# Designing a minibinder against a TOBE domain-containing protein

Target, a TOBE domain-containing protein: RATGLLVTHDQSEALSLSDQVAVLRDGRLIQAGSPADVYLTPHDPELARFVGGATSLRGLAGSGRSATCALGPVTMTHPASADEVILVIRPDQVVLDPGGVEARVDEVSFYGHDAAIRLSVAGAALVARVAGPTAPAAGDHVRIGVRGAVHAYPAPVRD

Starting binder: MKLIDIKEHLVKLFGEDSEKASKILTYIIIQLDSGENPEKSVKKLRKFFKKIGVEEKATEEILSLFEKYVKENQ

Predicted structure:
Amino acid sequence: RATGLLVTHDQSEALSLSDQVAVLRDGRLIQAGSPADVYLTPHDPELARFVGGATSLRGLAGSGRSATCALGPVTMTHPASADEVILVIRPDQVVLDPGGVEARVDEVSFYGHDAAIRLSVAGAALVARVAGPTAPAAGDHVRIGVRGAVHAYPAPVRD
Amino acid sequence: MKLIDIKEHLVKLFGEDSEKASKILTYIIIQLDSGENPEKSVKKLRKFFKKIGVEEKATEEILSLFEKYVKENQ
Repeated sequence: RATGLLVTHDQSEALSLSDQVAVLRDGRLIQAGSPADVYLTPHDPELARFVGGATSLRGLAGSGRSATCALGPVTMTHPASADEVILVIRPDQVVLDPGGVEARVDEVSFYGHDAAIRLSVAGAALVARVAGPTAPAAGDHVRIGVRGAVHAYPAPVRD
Repeated sequence: MKLIDIKEHLVKLFGEDSEKASKILTYIIIQLDSGENPEKSVKKLRKFFKKIGVEEKATEEILSLFEKYVKENQ
């Protein structure tokens, strides 16, 4: 049984080497659980970005689990309690989709079986992880969408 | 004014579950997320609305709401 301590560093090694992970922020325990729990159900958007490279986007919740964001319609893991949410989208959930929204490919990191693609949608940056053979080239314009249900968190309440 | 108010107006104009309303809402959110000058965003929105066949009257109503939202939430 191995427990990893994760503190704002290269999180990939802690997740792959540990049976249990404790995440600290400013000396306080934010989340503890299996690597899968931390990766798939992060406590907040900051942790999602830190552990999984997730992108936060504003969203407008609809009926049930539906929402709309800059990547078009998405499904949330649970119905939201507020109209406006922060949607957290992991790179593995961003897919090439002919029916999706237009994005520019800024950078491609090719690893063989998969590739990491840095994309821009109206100036907002996000990362997609796609199958290597399907990877576009830097400078390409592609269409993208979201696969699977995404986590939603309360948007900051303002005046 | 809240973003939901804009959505409700789009439903009023185009009906519930309208593909056109969904595309308009998506593009409005894209413009809000871009951080661009509101005047540039209005020009882009107007061009997009014309491209997808939104009538001039509806276009001006939607743009008025967009401008009000941006002013109140900047």

Every structure and outcome described here is computed, and none has been measured.

## Step 1

The binder takes two replacements, Lys7 to His in helix 1 and Ile30 to Ala in helix 2. Lys7 rests on target Leu60, and Ile30 on target Ala70, Val121 and Ala122.

Per the model, the pair probably enhances recognition, and both are kept. His7 still meets target Leu60, and Ala30 retains only target Ala70, while binder Leu3, Thr26 and Tyr27 gain packing against target Glu84, Ala70 and Ala122, respectively. The smaller alanine may let helix 2 settle differently, though the two effects cannot be separated.

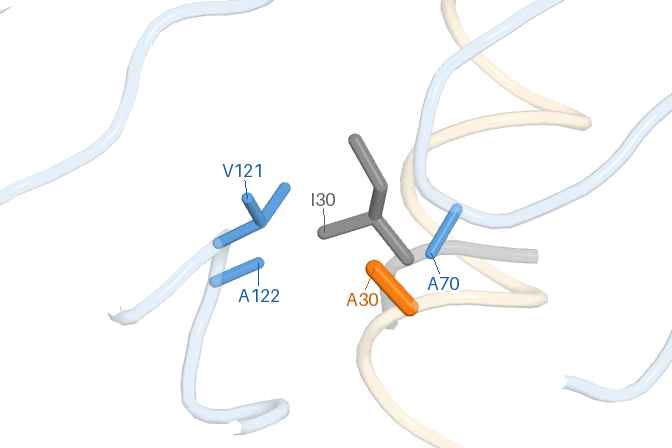
Ile30 to Ala, with the old side chain gray, the new one orange, and target Ala70, Val121 and Ala122 blue. Here and below, any dashes link polar atoms that lie close in one sampled model; the text counts only contacts that most of the models share.

## Step 2

Next come Leu3 to Ile and Thr26 to Asn. Binder Leu3 touches target Glu84 and makes a backbone hydrogen bond to it; Thr26 lies against target Ala70 and Gly72.

Introducing both is expected to leave binding about the same, and neither is kept. Ile3 preserves the bond and adds target Leu60. Asn26 hydrogen-bonds to target Thr68, but binder Leu25 and Ile29 lose that residue, so gains and losses may cancel.

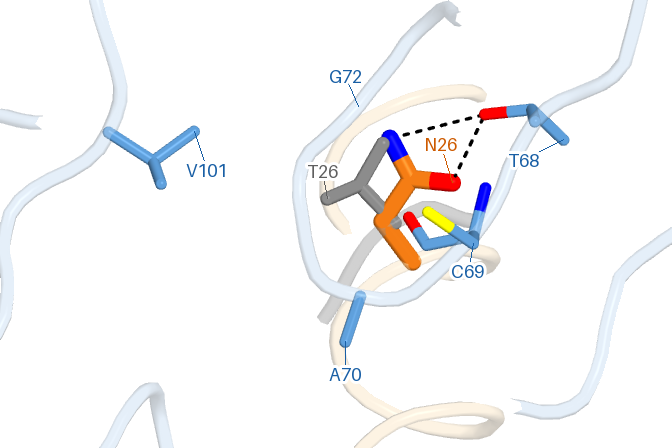
Thr26 to Asn, beside target Thr68, Cys69, Ala70 and Gly72.

## Step 3

This step combines Lys2 to Arg, Thr26 to Tyr and Asp33 to Leu. Binder Lys2 grazes target Glu84, and Thr26 meets target Ala70 and Gly72. Asp33 lies against target Leu57 and Arg58, hydrogen-bonding to the latter's backbone.

Set against the best design so far, the variant is a far weaker predicted binder and is dropped. It cannot be placed reliably; tyrosine's bulk or the loss of aspartate's hydrogen bond could be responsible.

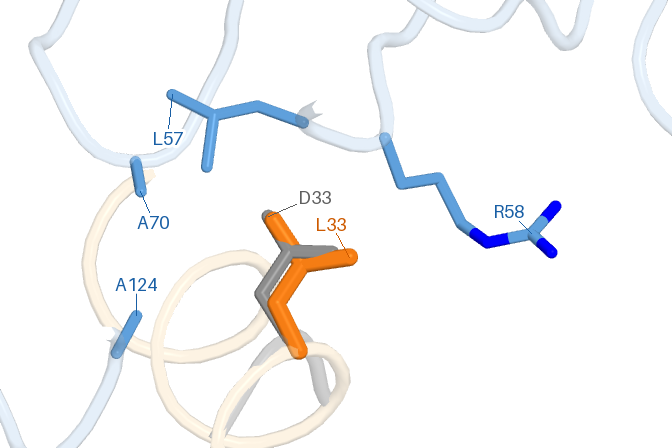
Asp33 to Leu, overlaid on the earlier pose near target Leu57 and Arg58.

## Step 4

His7 to Val alters a binder contact with target Leu60, and Asp33 to Trp alters those with target Leu57 and Arg58.

With both included, the binder is predicted to badly underperform the best design so far. No trustworthy complex emerges, perhaps because a large indole cannot stand in for a small carboxylate.

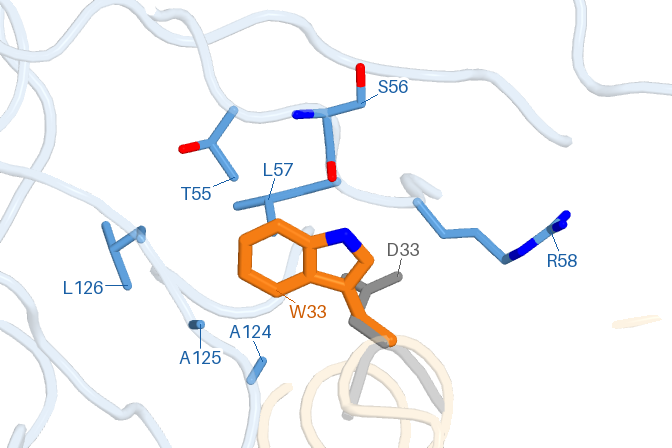
Asp33 to Trp, overlaid on the earlier pose near target Leu57, Arg58 and Ala124.

## Step 5

Thr26 to Ser and Ala30 to Ile change two binder residues that share target Ala70.

Predicted affinity falls steeply, and the binding mode is uncertain. The starting design accommodates Ile30, so its bulk may be harmful mainly alongside His7 or Ser26, or threonine's lost methyl group may matter.

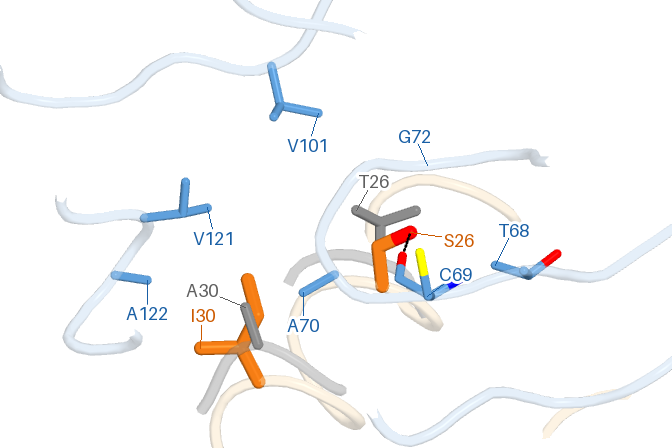
Thr26 to Ser and Ala30 to Ile, with target Ala70, Gly72 and Val121.

## Step 6

Leu3 to Asn is paired with Asn73 to Gln in helix 4. Binder Leu3 contacts target Glu84, and Asn73 hydrogen-bonds to target Arg158.

Per the model, the pair probably impairs recognition severely, leaving no dependable contacts to inspect. Polar asparagine may be a poor substitute for leucine's packing surface.

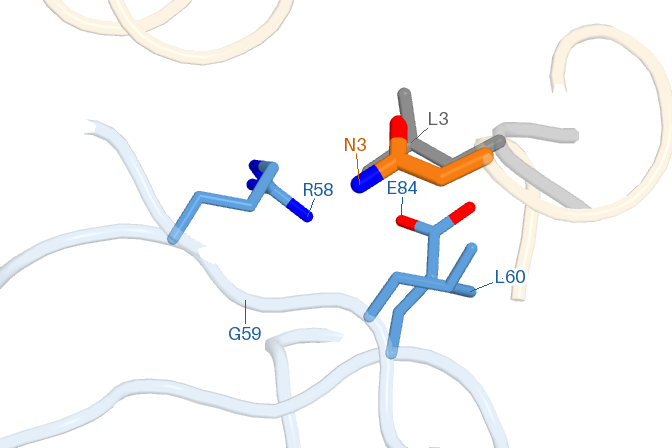
Leu3 to Asn, overlaid on the earlier pose near target Leu60 and Glu84.

## Step 7

Leu3 to Lys changes the binder residue against target Glu84, and Thr26 to Tyr the one against target Ala70 and Gly72.

Introducing them is expected to lower binding sharply, and no clear pose results. Lysine could in principle pair with glutamate, but lost leucine packing or a crowded aromatic ring may outweigh that.

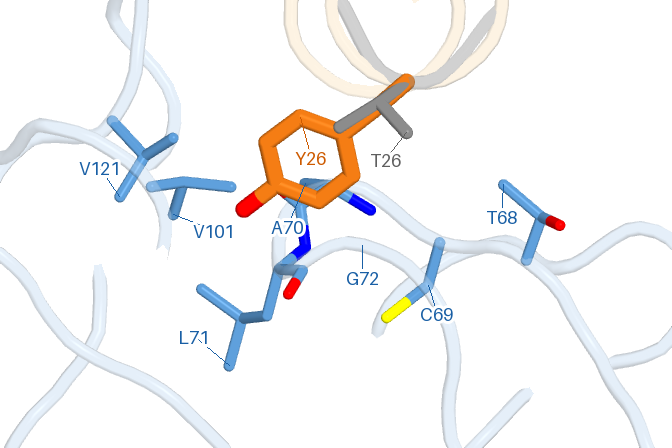
Thr26 to Tyr, overlaid on the earlier pose near target Ala70 and Gly72.

## Step 8

The binder receives Leu3 to Lys, Tyr27 to Ile and Asp33 to Glu. The old residues touch target Glu84, Ala122, and Leu57 with Arg58, respectively.

This variant is computed to be a much weaker binder, without a reliable placement. Glutamate keeps the charge, but its extra length may misplace the carboxylate; either companion replacement could also be responsible.

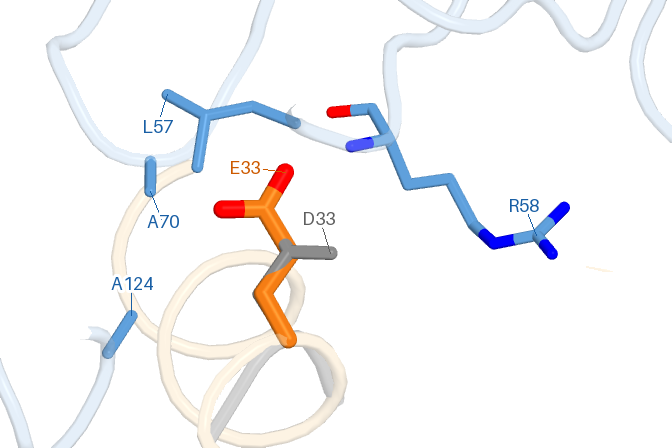
Asp33 to Glu, overlaid on the earlier pose near target Leu57 and Arg58.

## Step 9

Ala30 to Arg and Gln31 to Arg change neighbors in helix 2. Binder Ala30 touches target Ala70, and Gln31 hydrogen-bonds to the backbone of target Ala122.

With both included, the binder is predicted to trail far behind the best design so far. Arg30 bonds to the backbone of target Ala70, but Arg31 only brushes target Ala122. Binder Tyr27, Ile29 and Asp33 each lose a contact, suggesting that the long side chains unseat the helix.

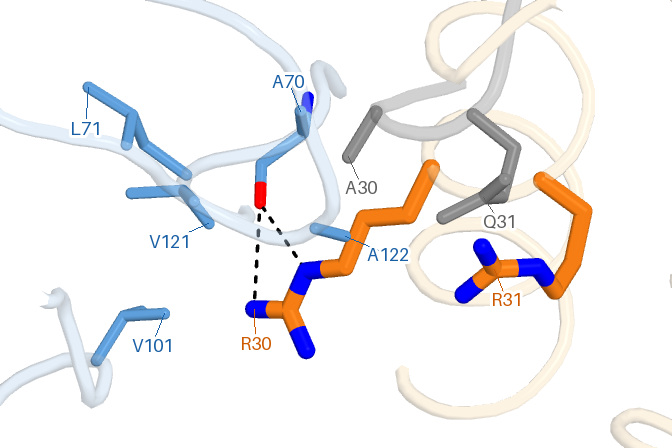
Ala30 to Arg and Gln31 to Arg, with target Ala70, Val121 and Ala122.

## Step 10

Ile29 to Met comes with Asn37 to Ser. Binder Ile29 sits against target Arg58, Thr68 and Cys69, while Asn37, in a loop, has no lasting target contact.

Predicted affinity stays about level, and neither is kept. Met29 trades target Thr68 for Gly59, and Ser37 stays off the interface. One hydrophobic side chain apparently serves about as well as the other.

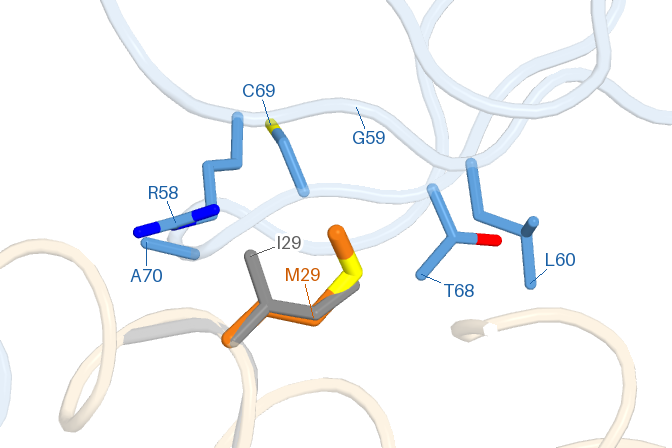
Ile29 to Met, with target Arg58, Gly59, Thr68 and Cys69.

## Step 11

Ser22 to Leu, Pro38 to Leu and Glu67 to Lys fall in binder helices 2, 3 and 4. None of the old residues touches the target consistently.

Per the model, the trio probably enhances recognition, and all three carry forward. Leu22 now meets target Pro73, and binder Leu25 regains target Leu60. A longer hydrophobic face is a plausible cause, although Leu38 and Lys67, still off the interface, may help indirectly.

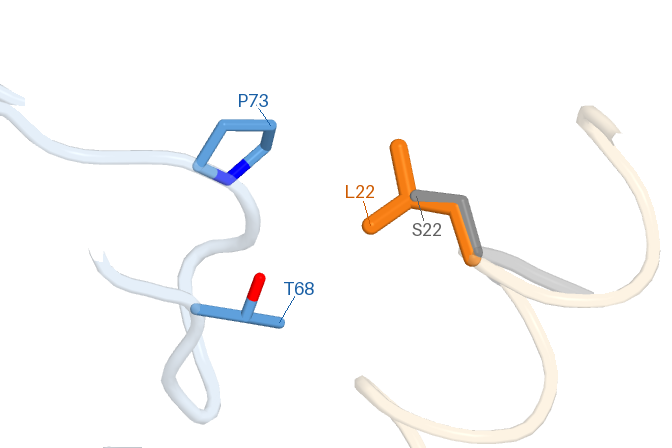
Ser22 to Leu, with target Thr68 and Pro73.

## Step 12

Asp33 to Trp is combined with Asn73 to Gln. Binder Asp33 now has a salt bridge to target Arg58 as well as its hydrogen bond, while Asn73 only skims target Arg158.

Introducing the pair is expected to lower binding greatly, with no credible pose. Tryptophan cannot reproduce either of aspartate's polar interactions, making it the likelier cause.

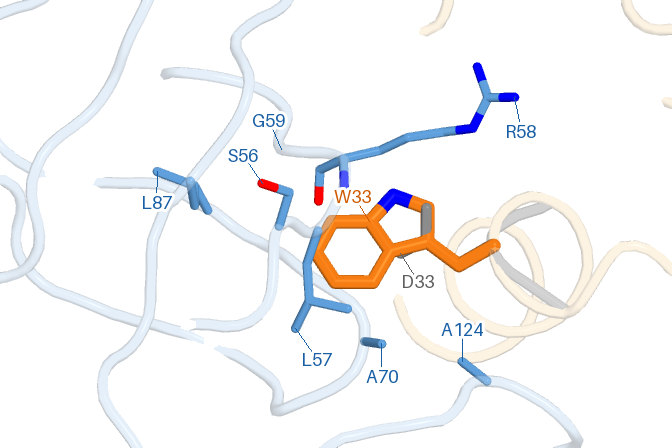
Asp33 to Trp, overlaid on the earlier pose near target Leu57, Arg58 and Ala70.

## Step 13

Leu3 to Lys and Leu32 to Arg replace binder leucines resting on target Glu84 and Arg58, respectively.

The variant is a far weaker predicted binder than the best design so far, and its placement is unresolved. Both sites lose hydrophobic character, and Arg32 may repel target Arg58.

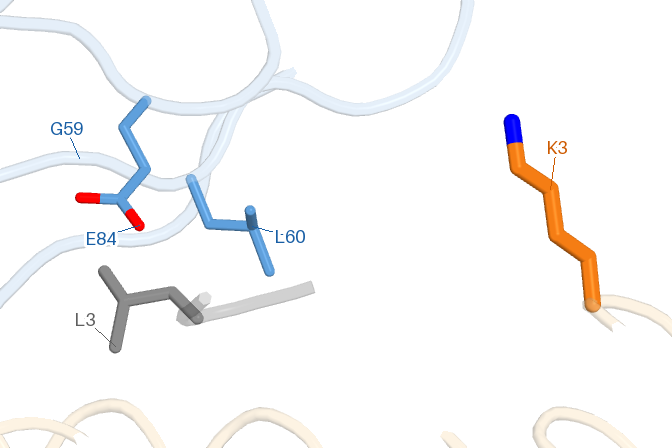
Leu3 to Lys, overlaid on the earlier pose near target Leu60 and Glu84.

## Step 14

Here the replacements are Ile4 to Arg and Gln31 to Ile. Binder Ile4 touches target Leu60 and Asp83, and Gln31 bonds to the backbone of target Ala122.

With both included, the binder is predicted to outbind the best design so far, so both are kept. Arg4 retains target Leu60, hydrogen-bonds to the backbone of target Ala61 and forms a salt bridge with target Asp83. Ile31 exchanges a hydrogen bond for packing against target Ala122. Charge pairing, nonpolar contact or both may explain the gain.

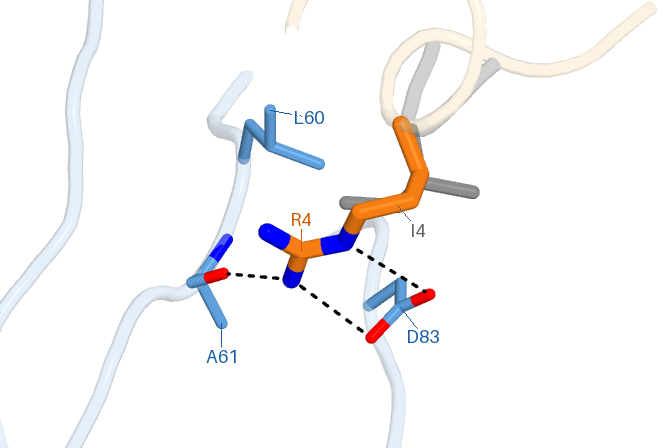
Ile4 to Arg, with target Leu60, Ala61 and Asp83.

## Step 15

Leu22 to Ala shortens the binder side chain on target Pro73, while Ala30 to Thr enlarges the one on target Ala70 and Val121.

Modelled affinity falls sharply, and no convincing complex forms. Ala22 may not reach the proline, and branched Thr30 may crowd a close approach.

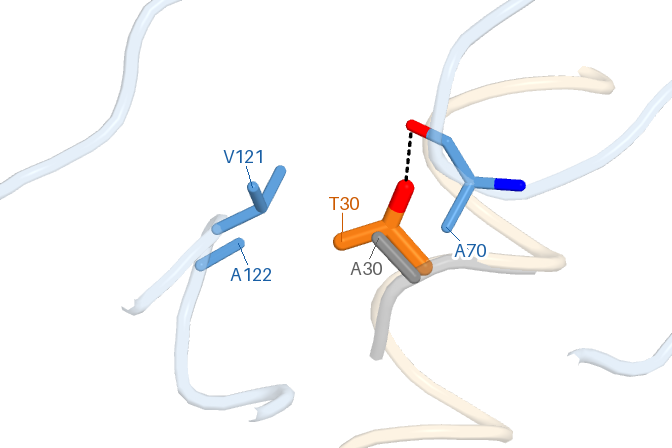
Ala30 to Thr, with target Ala70, Val121 and Ala122.

## Step 16

This step tries Lys2 to Thr, Leu3 to His and Ser34 to Tyr. Binder Lys2 grazes target Glu84, Leu3 meets target Leu60 and Glu84, and Ser34 lies against target Gly123 and Ala124.

Per the model, these probably impair recognition greatly. The new contacts are uncertain, but tyrosine may lack room, and histidine may pack less well than leucine.

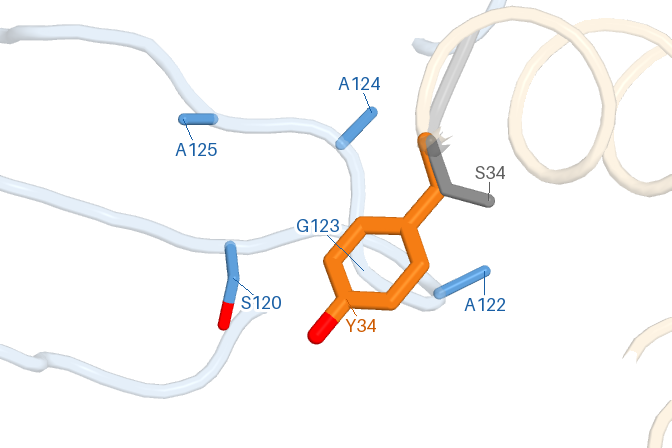
Ser34 to Tyr, overlaid on the earlier pose near target Gly123 and Ala124.

## Step 17

Arg4 to Phe and Asp33 to Glu change the binder's salt-bridge partners for target Asp83 and Arg58, respectively.

Introducing both is predicted to lower binding drastically, leaving the pose in doubt. Phenylalanine cannot form a salt bridge, and glutamate may again be too long.

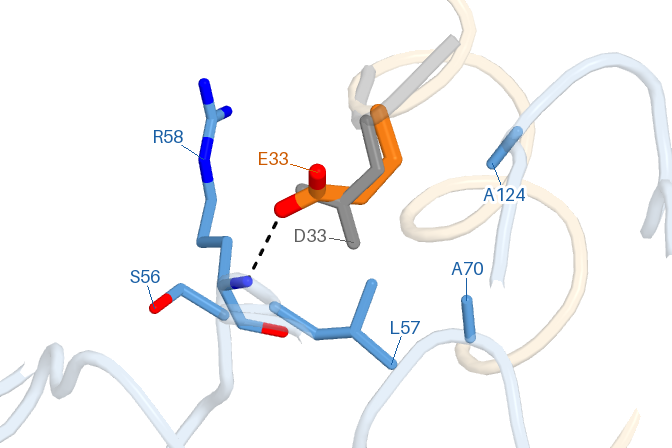
Asp33 to Glu, with target Leu57, Arg58 and Ala124.

## Step 18

Ile29 to Gln accompanies Ala30 to Pro. Binder Ile29 touches target Arg58, Thr68 and Cys69, and Ala30 touches target Ala70 and Val121.

The variant is a much weaker binder in the prediction, with no well-defined placement. Proline probably distorts helix 2, and glutamine brings a polar group into a packing site.

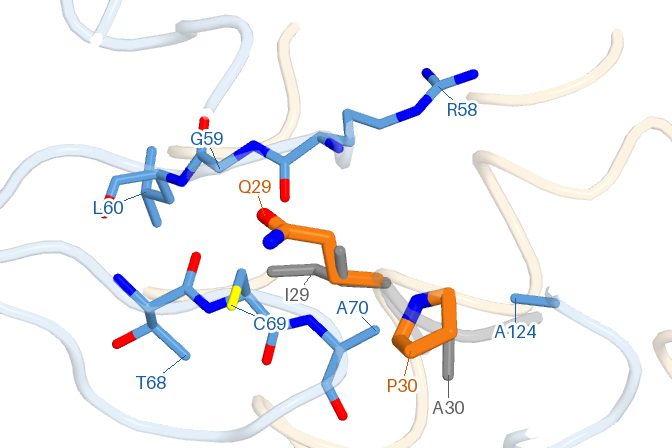
Ile29 to Gln and Ala30 to Pro, overlaid on the earlier pose near target Arg58, Thr68, Cys69 and Ala70.

## Step 19

Thr26 to Leu and Ala30 to Ile enlarge two binder residues that share target Ala70 and also touch target Gly72 and Val121, respectively.

With both included, the binder is expected to fall far short of the best design so far. It finds no reliable pose, plausibly because the added bulk holds helix 2 away from the target.

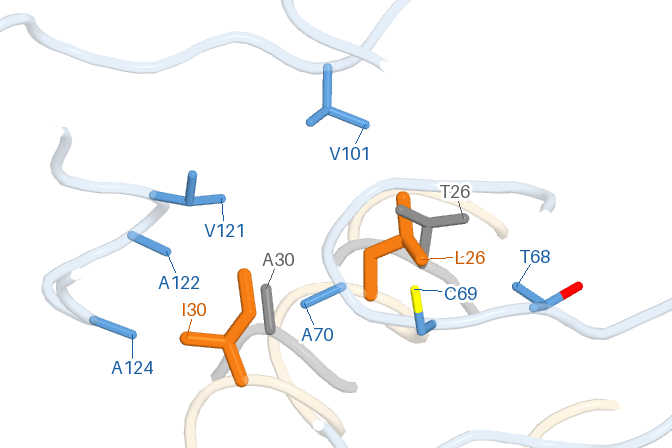
Thr26 to Leu and Ala30 to Ile, with target Thr68, Ala70 and Val121.

## What this target wants from a binder

The best design overall comes from step 14 and carries His7, Ala30, Leu22, Leu38, Lys67, Arg4 and Ile31. It is predicted to bind far better than the start, with a confidently modelled interface.

Final binder: MKLRDIHEHLVKLFGEDSEKALKILTYIIAILDSGENLEKSVKKLRKFFKKIGVEEKATEEILSLFKKYVKENQ

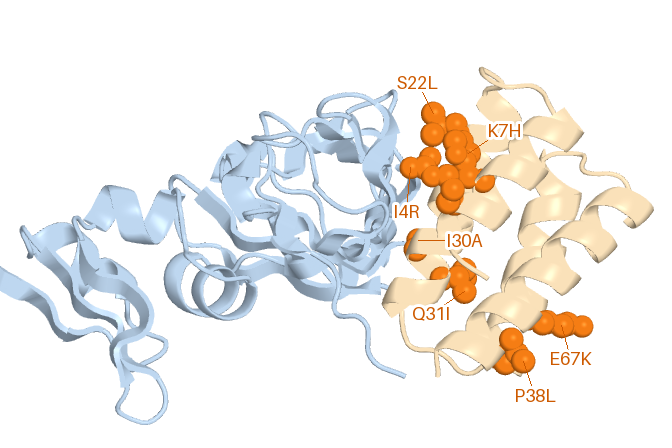
The final complex, with the target pale blue, the binder pale orange and side chains that differ from the start as orange spheres.

The predictions favor a binder whose helix 2 lies close to the target, with small side chains at the tight spots: Thr26 and Ala30 against target Ala70, and Ser34 against target Gly123 and Ala124. Hydrophobic residues surround them: Leu22 on target Pro73, isoleucine or methionine at binder position 29 on target Arg58 and Cys69, and Ile31 on target Ala122. In helix 1, Leu3 covers target Leu60 and Glu84, with His7 also on that leucine.

They also favor two charge pairs, binder Asp33 with target Arg58 and binder Arg4 with target Asp83. Hydrogen bonds from binder Tyr69 to target Arg58 and Glu84, and from binder Lys44 to the backbone of target Ala122, add polar contacts.

The predictions disfavor binders that replace Asp33, put polar or charged residues at position 3, or place bulky ones at 26, 30 or 34. Because every step changes several residues, these preferences are inferred from combinations.